Target (CBS domain-containing protein from Spirochaetales): MIIERRMTKNPVTITPDASVVEASDLMKKEKVHRLPVLDKDKNLVGVISEKDILFATPSPASSLSIHEMAYLLSKLTVKKIMSKNPVTISKDTPVEEAARLMVDQDLSCLPVVENGKLVGIVSKSDMFKILLELFGARHFGVRVSFLVDDKPGTIAAVSRVISDAGFDIISFGTFMGTDPSNAICTIKVQGCTKEKLTSLLSPLVKEILDIREA

Starting binder (94 residues): GGDDDDDDDEREEEEKEELEAVLELLNEIEELLEEILEMLEELEDEEDDDDDDGDFEEVYEYLEIEDAMDELLKVAVEIFDNMERRFERLLRKQ

Folding the sequences together gives this model.
């Protein structure tokens, strides 16, 4: 899965000379929490977030009135508080690599650049949506995690038994087990009860590790 | 096979601990996904009822959601690393 298929395309942007108030208003209007910052030549020069704006705002415990706070914020520009020289990725970057980059460098988003031009952005919200899809969290069903011998045909047998019983597999993942000879599988099955799914899988798997409605 | 039952017991215990670690990651990512969904639903409800309740309260609420998303990403990367190692092992068998 590559970033181009999951990124926010044609993101709303702002200029570095815009005020923080303009940035905040634009974020609310467009229902986004971050804006890429483009200069007059459309070069990516930064990213500004709601968090950046919050931390630039005087504390509620300050002696400033609401009018004094509004005046101060109207004088702050995006370029003064934005994150400069943002880390970027290409549209062909794998989703897993984008996730690793975000975690390893503590990044809240990744602007997507091709041929020197901004073409998209990947946010934490975009990654959240990808994970919802991968784990089938948007669809109600029964999730079961189980240990199997990692032999040819074992996964096919599990899939066949569920399919032959008339149920749909919404998601399927395999993970390292305790050694190279076994694996952990987690699946989410729609239309099946926990009891029925247990009875279908018990003869085929080494051990059912967890089963729940989700 | 060895001639020593003690070695077999230690190996089984280590295998059980590794299995539990993977299961914990899978349970944790599901809990985080559900938690974040609930937090987002609550935020949308407030947006409909009271759009001007206070600029900073909505931002603080979203920051809590982003903290949960940070934890989600950390768990997801551990899961992706596990999946990648398993996939590479399968390719070597072929």
């Amino acid at each position: 899965m590559i970033i181009e298929r999951r990124m926010t395309k044609n993101p709303v942007t702002i200029t570095p000379d815009a005020s923080v108030v303009e940035a905040s208003d634009l974020m609310k209007k467009e229902k986004v929490h971050r804006l890429p910052v483009l200069d007059k030549d459309k070069n990516l020069v930064g990213v500004i977030s709601e968090k950046d704006i919050l931390f630039a705002t005087p504390s509620p415990a300050s002696s400033l009135s609401i009018h004094e706070m509004a005046y101060l914020l109207s004088k702050l520009t995006v370029k003064k508080i934005m994150s400069k020289n943002p880390v970027t990725i290409s549209k062909d970057t794998p989703v897993e690599e984008a996730a690793r980059l975000m975690v390893d460098q503590d990044l809240s988003c990744l602007p997507v650049v091709e041929n020197g031009k901004l073409v998209g952005i990947v946010s934490k919200s975009d990654m959240f949506k990808i994970l919802l899809e991968l784990f089938g969290a948007r669809h109600f069903g029964v999730r079961v995690s189980f240990l199997v011998d990692d032999k040819p045909g074992t996964i096919a047998a599990v899939s066949r038994v569920i399919s032959d019983a008339g149920f749909d597999i919404i998601s399927f993942g395999t993970f390292m087990g305790t050694d190279p000879s076994n694996a952990i599988c987690t699946i989410k099955v729609q239309g099946c009860t926990k009891e029925k799914l247990t009875s279908l899988l018990s003869p085929l798997v080494k051990e059912i590790l967890d089963i729940r409605e989700a | 096979g060895g001639d020593d039952d003690d070695d077999d017991d230690e190996r089984e215990e280590e295998e059980k601990e590794e299995l539990e670690a993977v299961l914990e990651l899978l349970n944790e990512i599901e809990e985080l996904l559900e938690e974040i969904l609930e937090m987002l639903e609550e935020l949308e409800d407030e947006e409909d009822d009271d759009d001007d309740d206070g600029d900073f309260e909505e931002v603080y609420e979203y920051l809590e959601i982003e903290d949960a998303m940070d934890e989600l990403l950390k768990v997801a990367v551990e899961i992706f690393d596990n999946m990648e190692r398993r996939f590479e092992r399968l390719l070597r068998k072929q």

The binder laid two helices across a site with a hydrophobic center, formed by target Phe128, Leu131, Leu132 and Phe135 beside a sheet carrying Phe175 and Thr186. Charged target residues, including Arg100, Lys124 and Arg143, lined the edges. All structures and effects described here were predicted by a model and might not hold for real binding. Each mutant was compared with the parent, the best design up to that point.

The mutant N27Q/L33R/I36R ranked far below the parent and had no reliable placement on the target. Binder Leu33 had nestled among target Phe128, Leu131, Leu132, Phe135 and Ala137, with binder Ile36 also against Phe128. This nonpolar patch probably could not accommodate the arginines' charge.

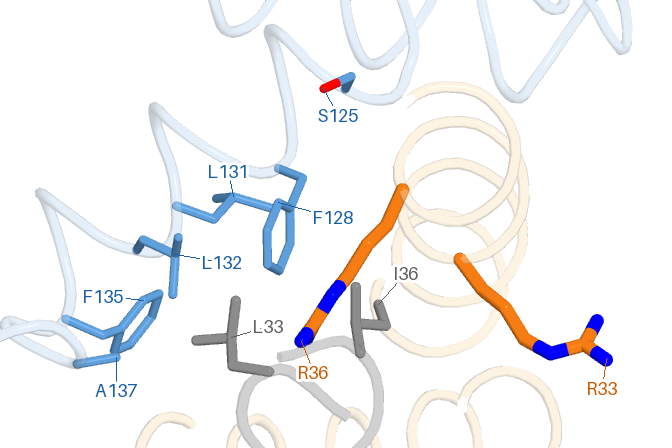
L33R and I36R, overlaid on the parent's pose near target Phe128, Leu131 and Phe135, with old side chains gray, new ones orange and target residues blue. These views use one predicted model apiece and draw its polar contacts as dashes; only those that persist from model to model count as bonds in the text.

E30D/L72I/D81W/N82V scored far lower, leaving the binding mode uncertain. Binder Glu30 and Asp81 had formed salt bridges with target Arg143 and Arg100, respectively. Binder Leu72 had touched target Phe128 and Leu131, and binder Asn82 had hydrogen-bonded to the target's Met176 backbone. No single cause could be assigned.

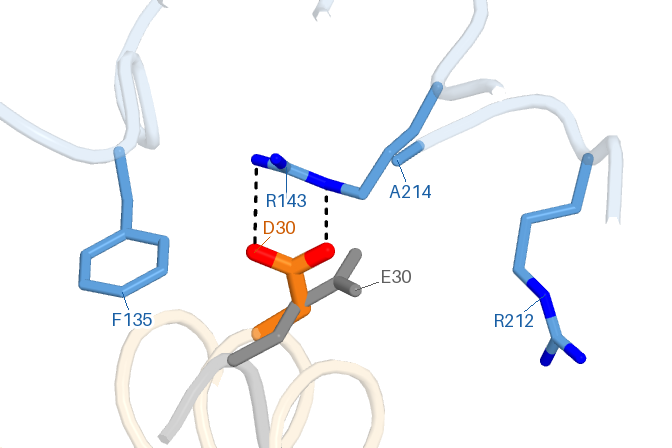
E30D with target Phe135, Arg143 and Arg212.

L19E/E30I/E34L/M69W was computed to be unfavorable. Binder Glu19 lost the leucine's contacts with target Leu147 and Leu209 and lay near target Glu207, a likely repulsion. Binder Ile30 touched target Phe135 but could not form the salt bridge to Arg143. Binder Trp69 kept the methionine's partners, and binder Leu34 only grazed the target.

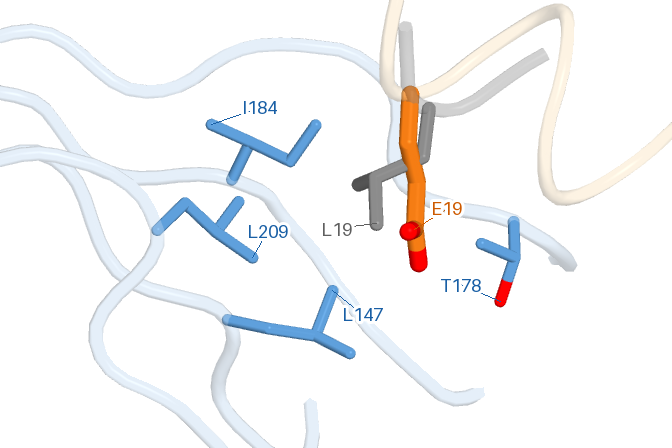
L19E with target Leu147, Thr178, Ile184 and Leu209.

L26W/L63M/L73P/E84R ranked much lower. Binder Trp26 and Met63 both widened their contacts, but binder Arg84 faced target Arg100 with like charge where a salt bridge had been. Binder Pro73 lost target Met127 and may have distorted the second helix, since neighboring contacts with target Val103, Lys124 and Leu131 also disappeared.

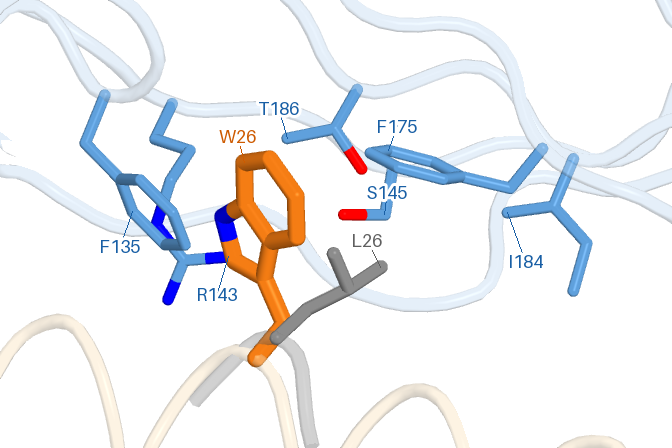
L26W with target Phe135, Arg143, Phe175 and Thr186.

The combination L23V/I29V/L33D/F80Y scored far below the parent, and no dependable complex emerged. The valines shortened binder side chains that had reached target Leu209 and Phe135, and the tyrosine added a hydroxyl near target Glu96 and Leu134. The likeliest problem was binder Asp33, a carboxylate in the hydrophobic center.

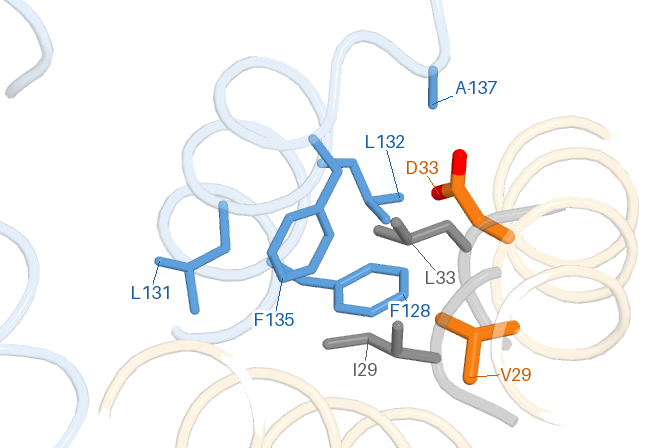
L33D and I29V with target Phe128, Leu131, Leu132 and Phe135.

L23I/N27R/L33P/D70A was strongly unfavorable in the calculation and could not be positioned with confidence. Alanine removed the salt bridge from binder Asp70 to target Lys124. Proline at binder position 33 would be expected both to sacrifice the leucine's packing and to disrupt the first helix.

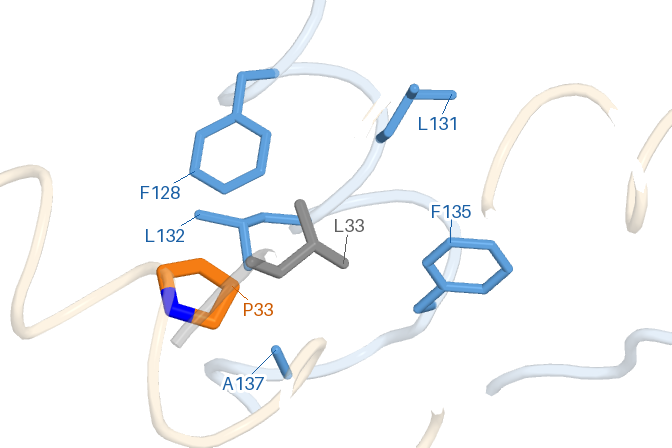
L33P with target Phe128, Leu131, Leu132 and Phe135.

Y60E/D70S/D81E/R89L ranked about level with the parent, which was retained. Binder Ser70 hydrogen-bonded to target Lys124 in place of the salt bridge, and binder Glu81 still paired with target Arg100. Binder Leu89 lay against target Met176 and Pro180 as the arginine had, while binder Glu60 nearly lost target Leu54. These positions appeared tolerant.

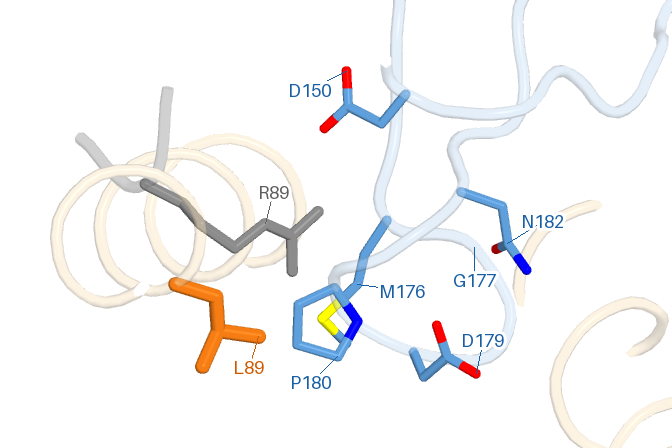
R89L with target Met176 and Pro180.

With L26K/E30Y/L72I, the design fell far below the parent and lacked a credible pose. Lysine put a charge where binder Leu26 had rested on target Phe175 and Thr186, and tyrosine removed the acid facing target Arg143. Isoleucine changed the branching beside target Phe128 and Leu131. Any of these could have contributed.

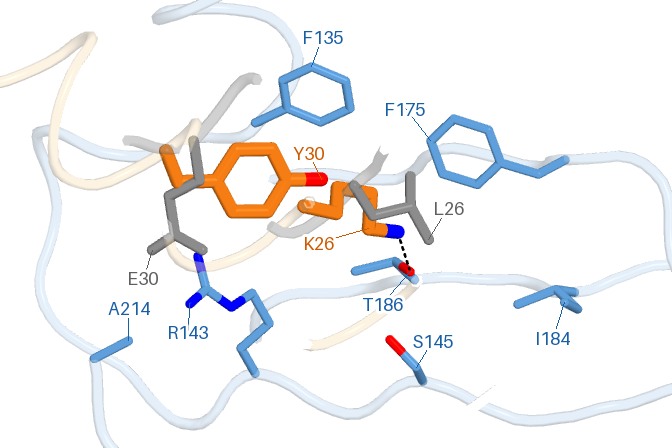
L26K and E30Y with target Phe135, Arg143, Phe175 and Thr186.

L26Q/I29M/F80N/E84A also scored much lower. Binder Gln26 stayed on target Phe175 and hydrogen-bonded to Thr186, and binder Met29 remained on target Phe135. However, binder Asn80 lost the phenylalanine's packing against target Glu96 and Leu134, and binder Ala84 gave up the salt bridge to target Arg100. Losing both together may have loosened the second helix.

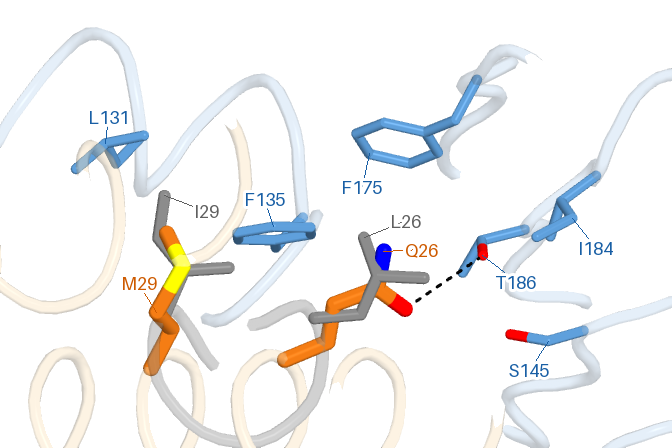
L26Q and I29M with target Phe135, Phe175 and Thr186.

I29V/E30D/L63S/N82M was computed to be roughly neutral and was not adopted. Binder Val29 still reached target Phe135, and binder Asp30 preserved the salt bridge to target Arg143. Binder Ser63 hydrogen-bonded to target Lys51, while binder Met82 kept target Phe175 but lost Met176. Thus I29V and E30D were tolerable here, despite their presence in earlier low-ranking mutants.

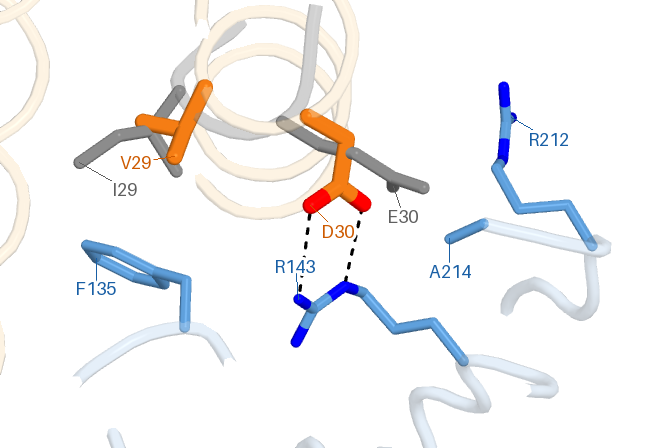
E30D and I29V with target Phe135 and Arg143.

I36T/Y62F/E66V/E84R ranked far lower, with no trustworthy binding mode. The replacements removed the acids that had paired with target Arg34 and Arg100, and put a smaller, polar residue against target Phe128. These losses seemed more consequential than removing the hydroxyl from binder Tyr62, beside target His33.

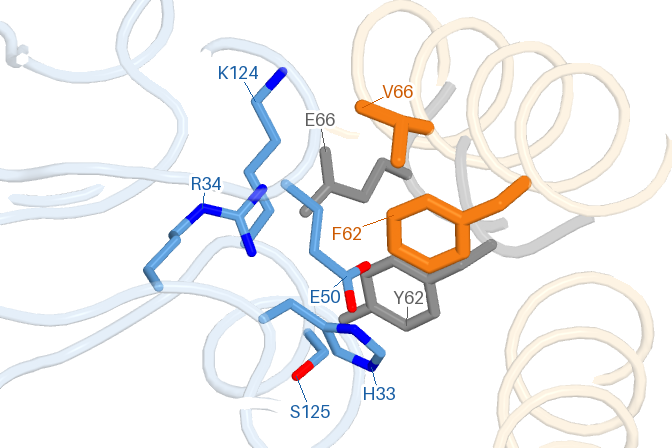
Y62F and E66V with target His33, Arg34 and Glu50.

E34R/A76F/L90H scored above the parent and took its place. Binder Glu34 had made no lasting contact, whereas the arginine hydrogen-bonded to the backbone of target His139 and Ala214 and lay against Phe140, despite the nearby charge of Lys188. Binder Phe76 reached beyond the alanine's partner, target Leu131, to Glu96 and Ala99, presumably filling unused space. Binder His90 met target Pro180. The individual contributions were not separated.

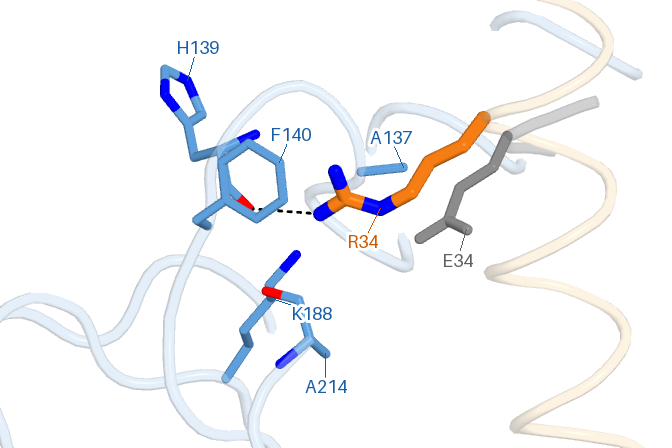
E34R with target His139, Phe140, Lys188 and Ala214.

V22L/N27Y/D70T/F87A ranked higher again and became the parent. Binder Leu22 reached target Phe175, with which the valine had lost contact. Binder Asn27 had hydrogen-bonded to target Arg143 and Arg212, while the tyrosine bonded to the Arg143 backbone and spread over Asp210, Arg212 and Ala214. Binder Thr70 traded the salt bridge to target Lys124 for a hydrogen bond and removed a like charge near target Asp106. Binder Ala87 kept target Met176 but not Pro180. The added packing and reduced repulsion plausibly acted together.

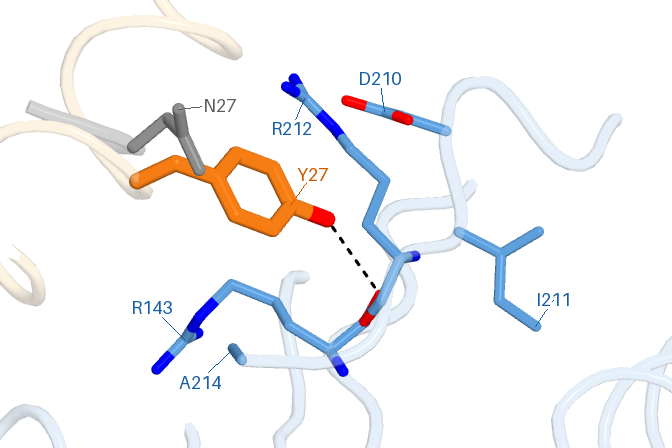
N27Y with target Arg143, Asp210, Arg212 and Ala214.

L26Q/Y62Q/I79M/F80N scored about the same as this parent, which remained in place. Binder Gln26 kept the leucine's partners and added a hydrogen bond to target Thr186, while binder Met79 shifted from target Phe175 to Phe135. Binder Gln62 and Asn80 still touched target His33 and Glu96, respectively. L26Q and F80N had earlier accompanied a large drop, so their effect seemed to depend on the surrounding sequence.

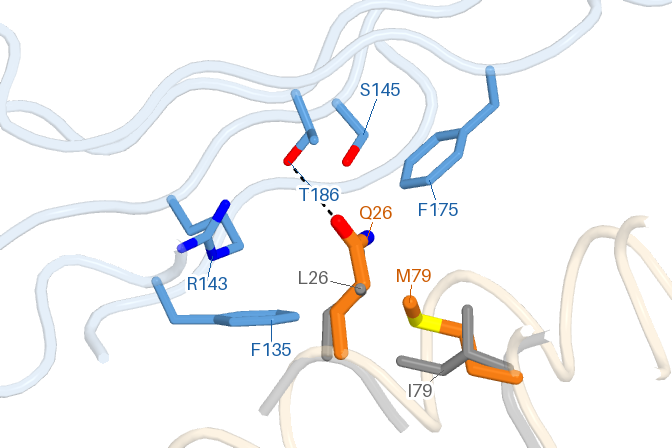
L26Q and I79M with target Phe135, Phe175 and Thr186.

L26Q/E31A/F80Q left the ranking essentially unchanged and was not carried forward. Binder Gln26 again hydrogen-bonded to target Thr186, which may have offset the cost of its polarity. Binder Gln80 stayed against target Glu96, and neither side chain at binder position 31 engaged the target.

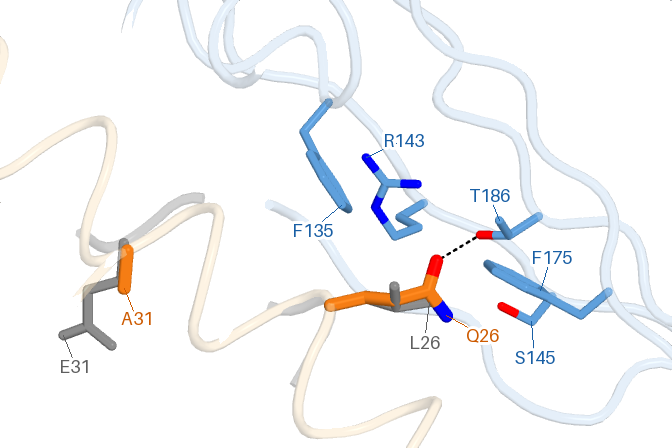
L26Q and E31A with target Phe135, Phe175 and Thr186.

L26Q/L40E/F80Q was computed to be highly unfavorable. Binder Glu40 lost the leucine's contact with target Phe128, binder Gln26 kept only target Phe135, and binder Gln80 slipped off target Glu96. Because both glutamines had just been tolerated, and the mutants otherwise differed only at the noncontacting position 31, L40E was the probable cause.

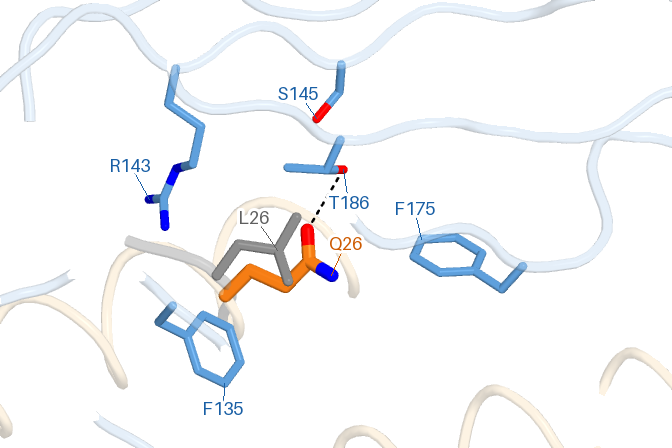
L26Q with target Phe135, Phe175 and Thr186.

The mutant L19Y/Y62N/L72I/L73Y scored far below the parent. Binder Tyr19 stayed on target Ile184, and binder Tyr73 made broader contacts, including backbone hydrogen bonds to target Lys124 and Phe128. However, binder Ile72 and Leu37 both lost target Phe128, and binder Asn62 barely reached target His33. The bulky Tyr73 or the reshaped position 72 may have disturbed the central packing.

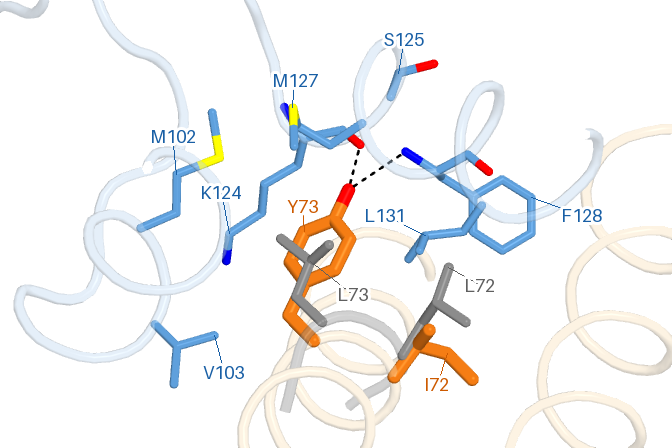
L73Y and L72I with target Lys124, Met127, Phe128 and Leu131.

L26K/L73M/M83E ranked lower. Binder Met73 kept target Met102 and Met127 and added Lys124, but binder Lys26 lost target Thr186. Both Lys26 and binder Glu83 brought charges against target Phe175 where nonpolar residues had been, which probably carried a desolvation cost.

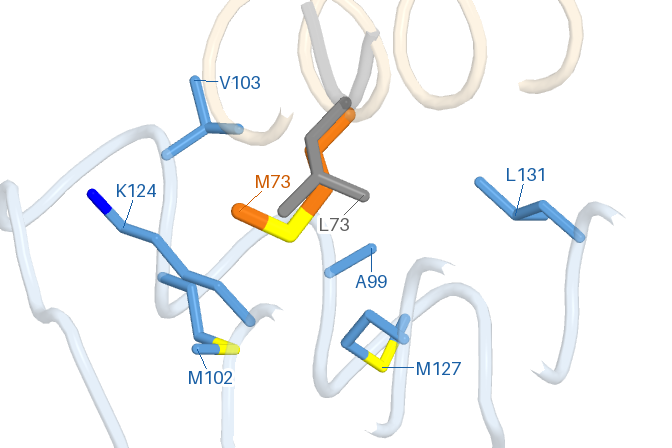
L73M with target Met102, Lys124 and Met127.

The best design overall carried V22L, N27Y, E34R, D70T, A76F, F87A and L90H. It ranked above the starting binder, and its interface was predicted with confidence.

Final binder: GGDDDDDDDEREEEEKEELEALLELLYEIEELLREILEMLEELEDEEDDDDDDGDFEEVYEYLEIEDAMTELLKVFVEIFDNMERRAERHLRKQ

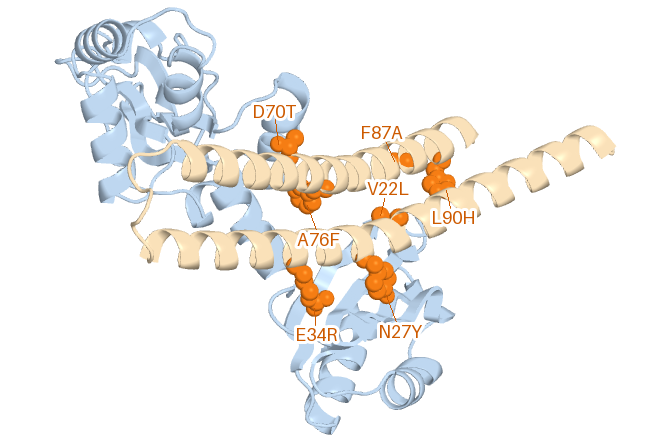
The final complex, with the target pale blue, the binder pale orange and side chains that differ from the start as orange spheres.

The predictions favored a continuous nonpolar face against the target's Phe128–Phe135 helix, supplied by binder Leu33, Ile36, Leu37, Leu40, Leu72 and Leu73, with binder Leu22, Leu26 and Met83 covering target Phe175. Around this face they favored acids at binder positions 30, 66 and 81, opposite target Arg143, Arg34 and Arg100, and tolerated a small hydroxyl side chain at position 70. The improved mutants added aromatic residues at binder positions 27 and 76, an arginine at 34 that reached the target backbone, and a histidine at 90, although these were tested only in groups.

The predictions argued against charge at binder positions 19, 26, 33, 36 and 40, and against proline within either helix. Every mutant that altered binder Leu33, Leu72, Leu73 or Glu84 ranked lower, though always with other replacements present. Neutral amides at binder positions 26 and 80 were tolerated only in some backgrounds, and broader contacts at one position did not ensure stronger predicted binding.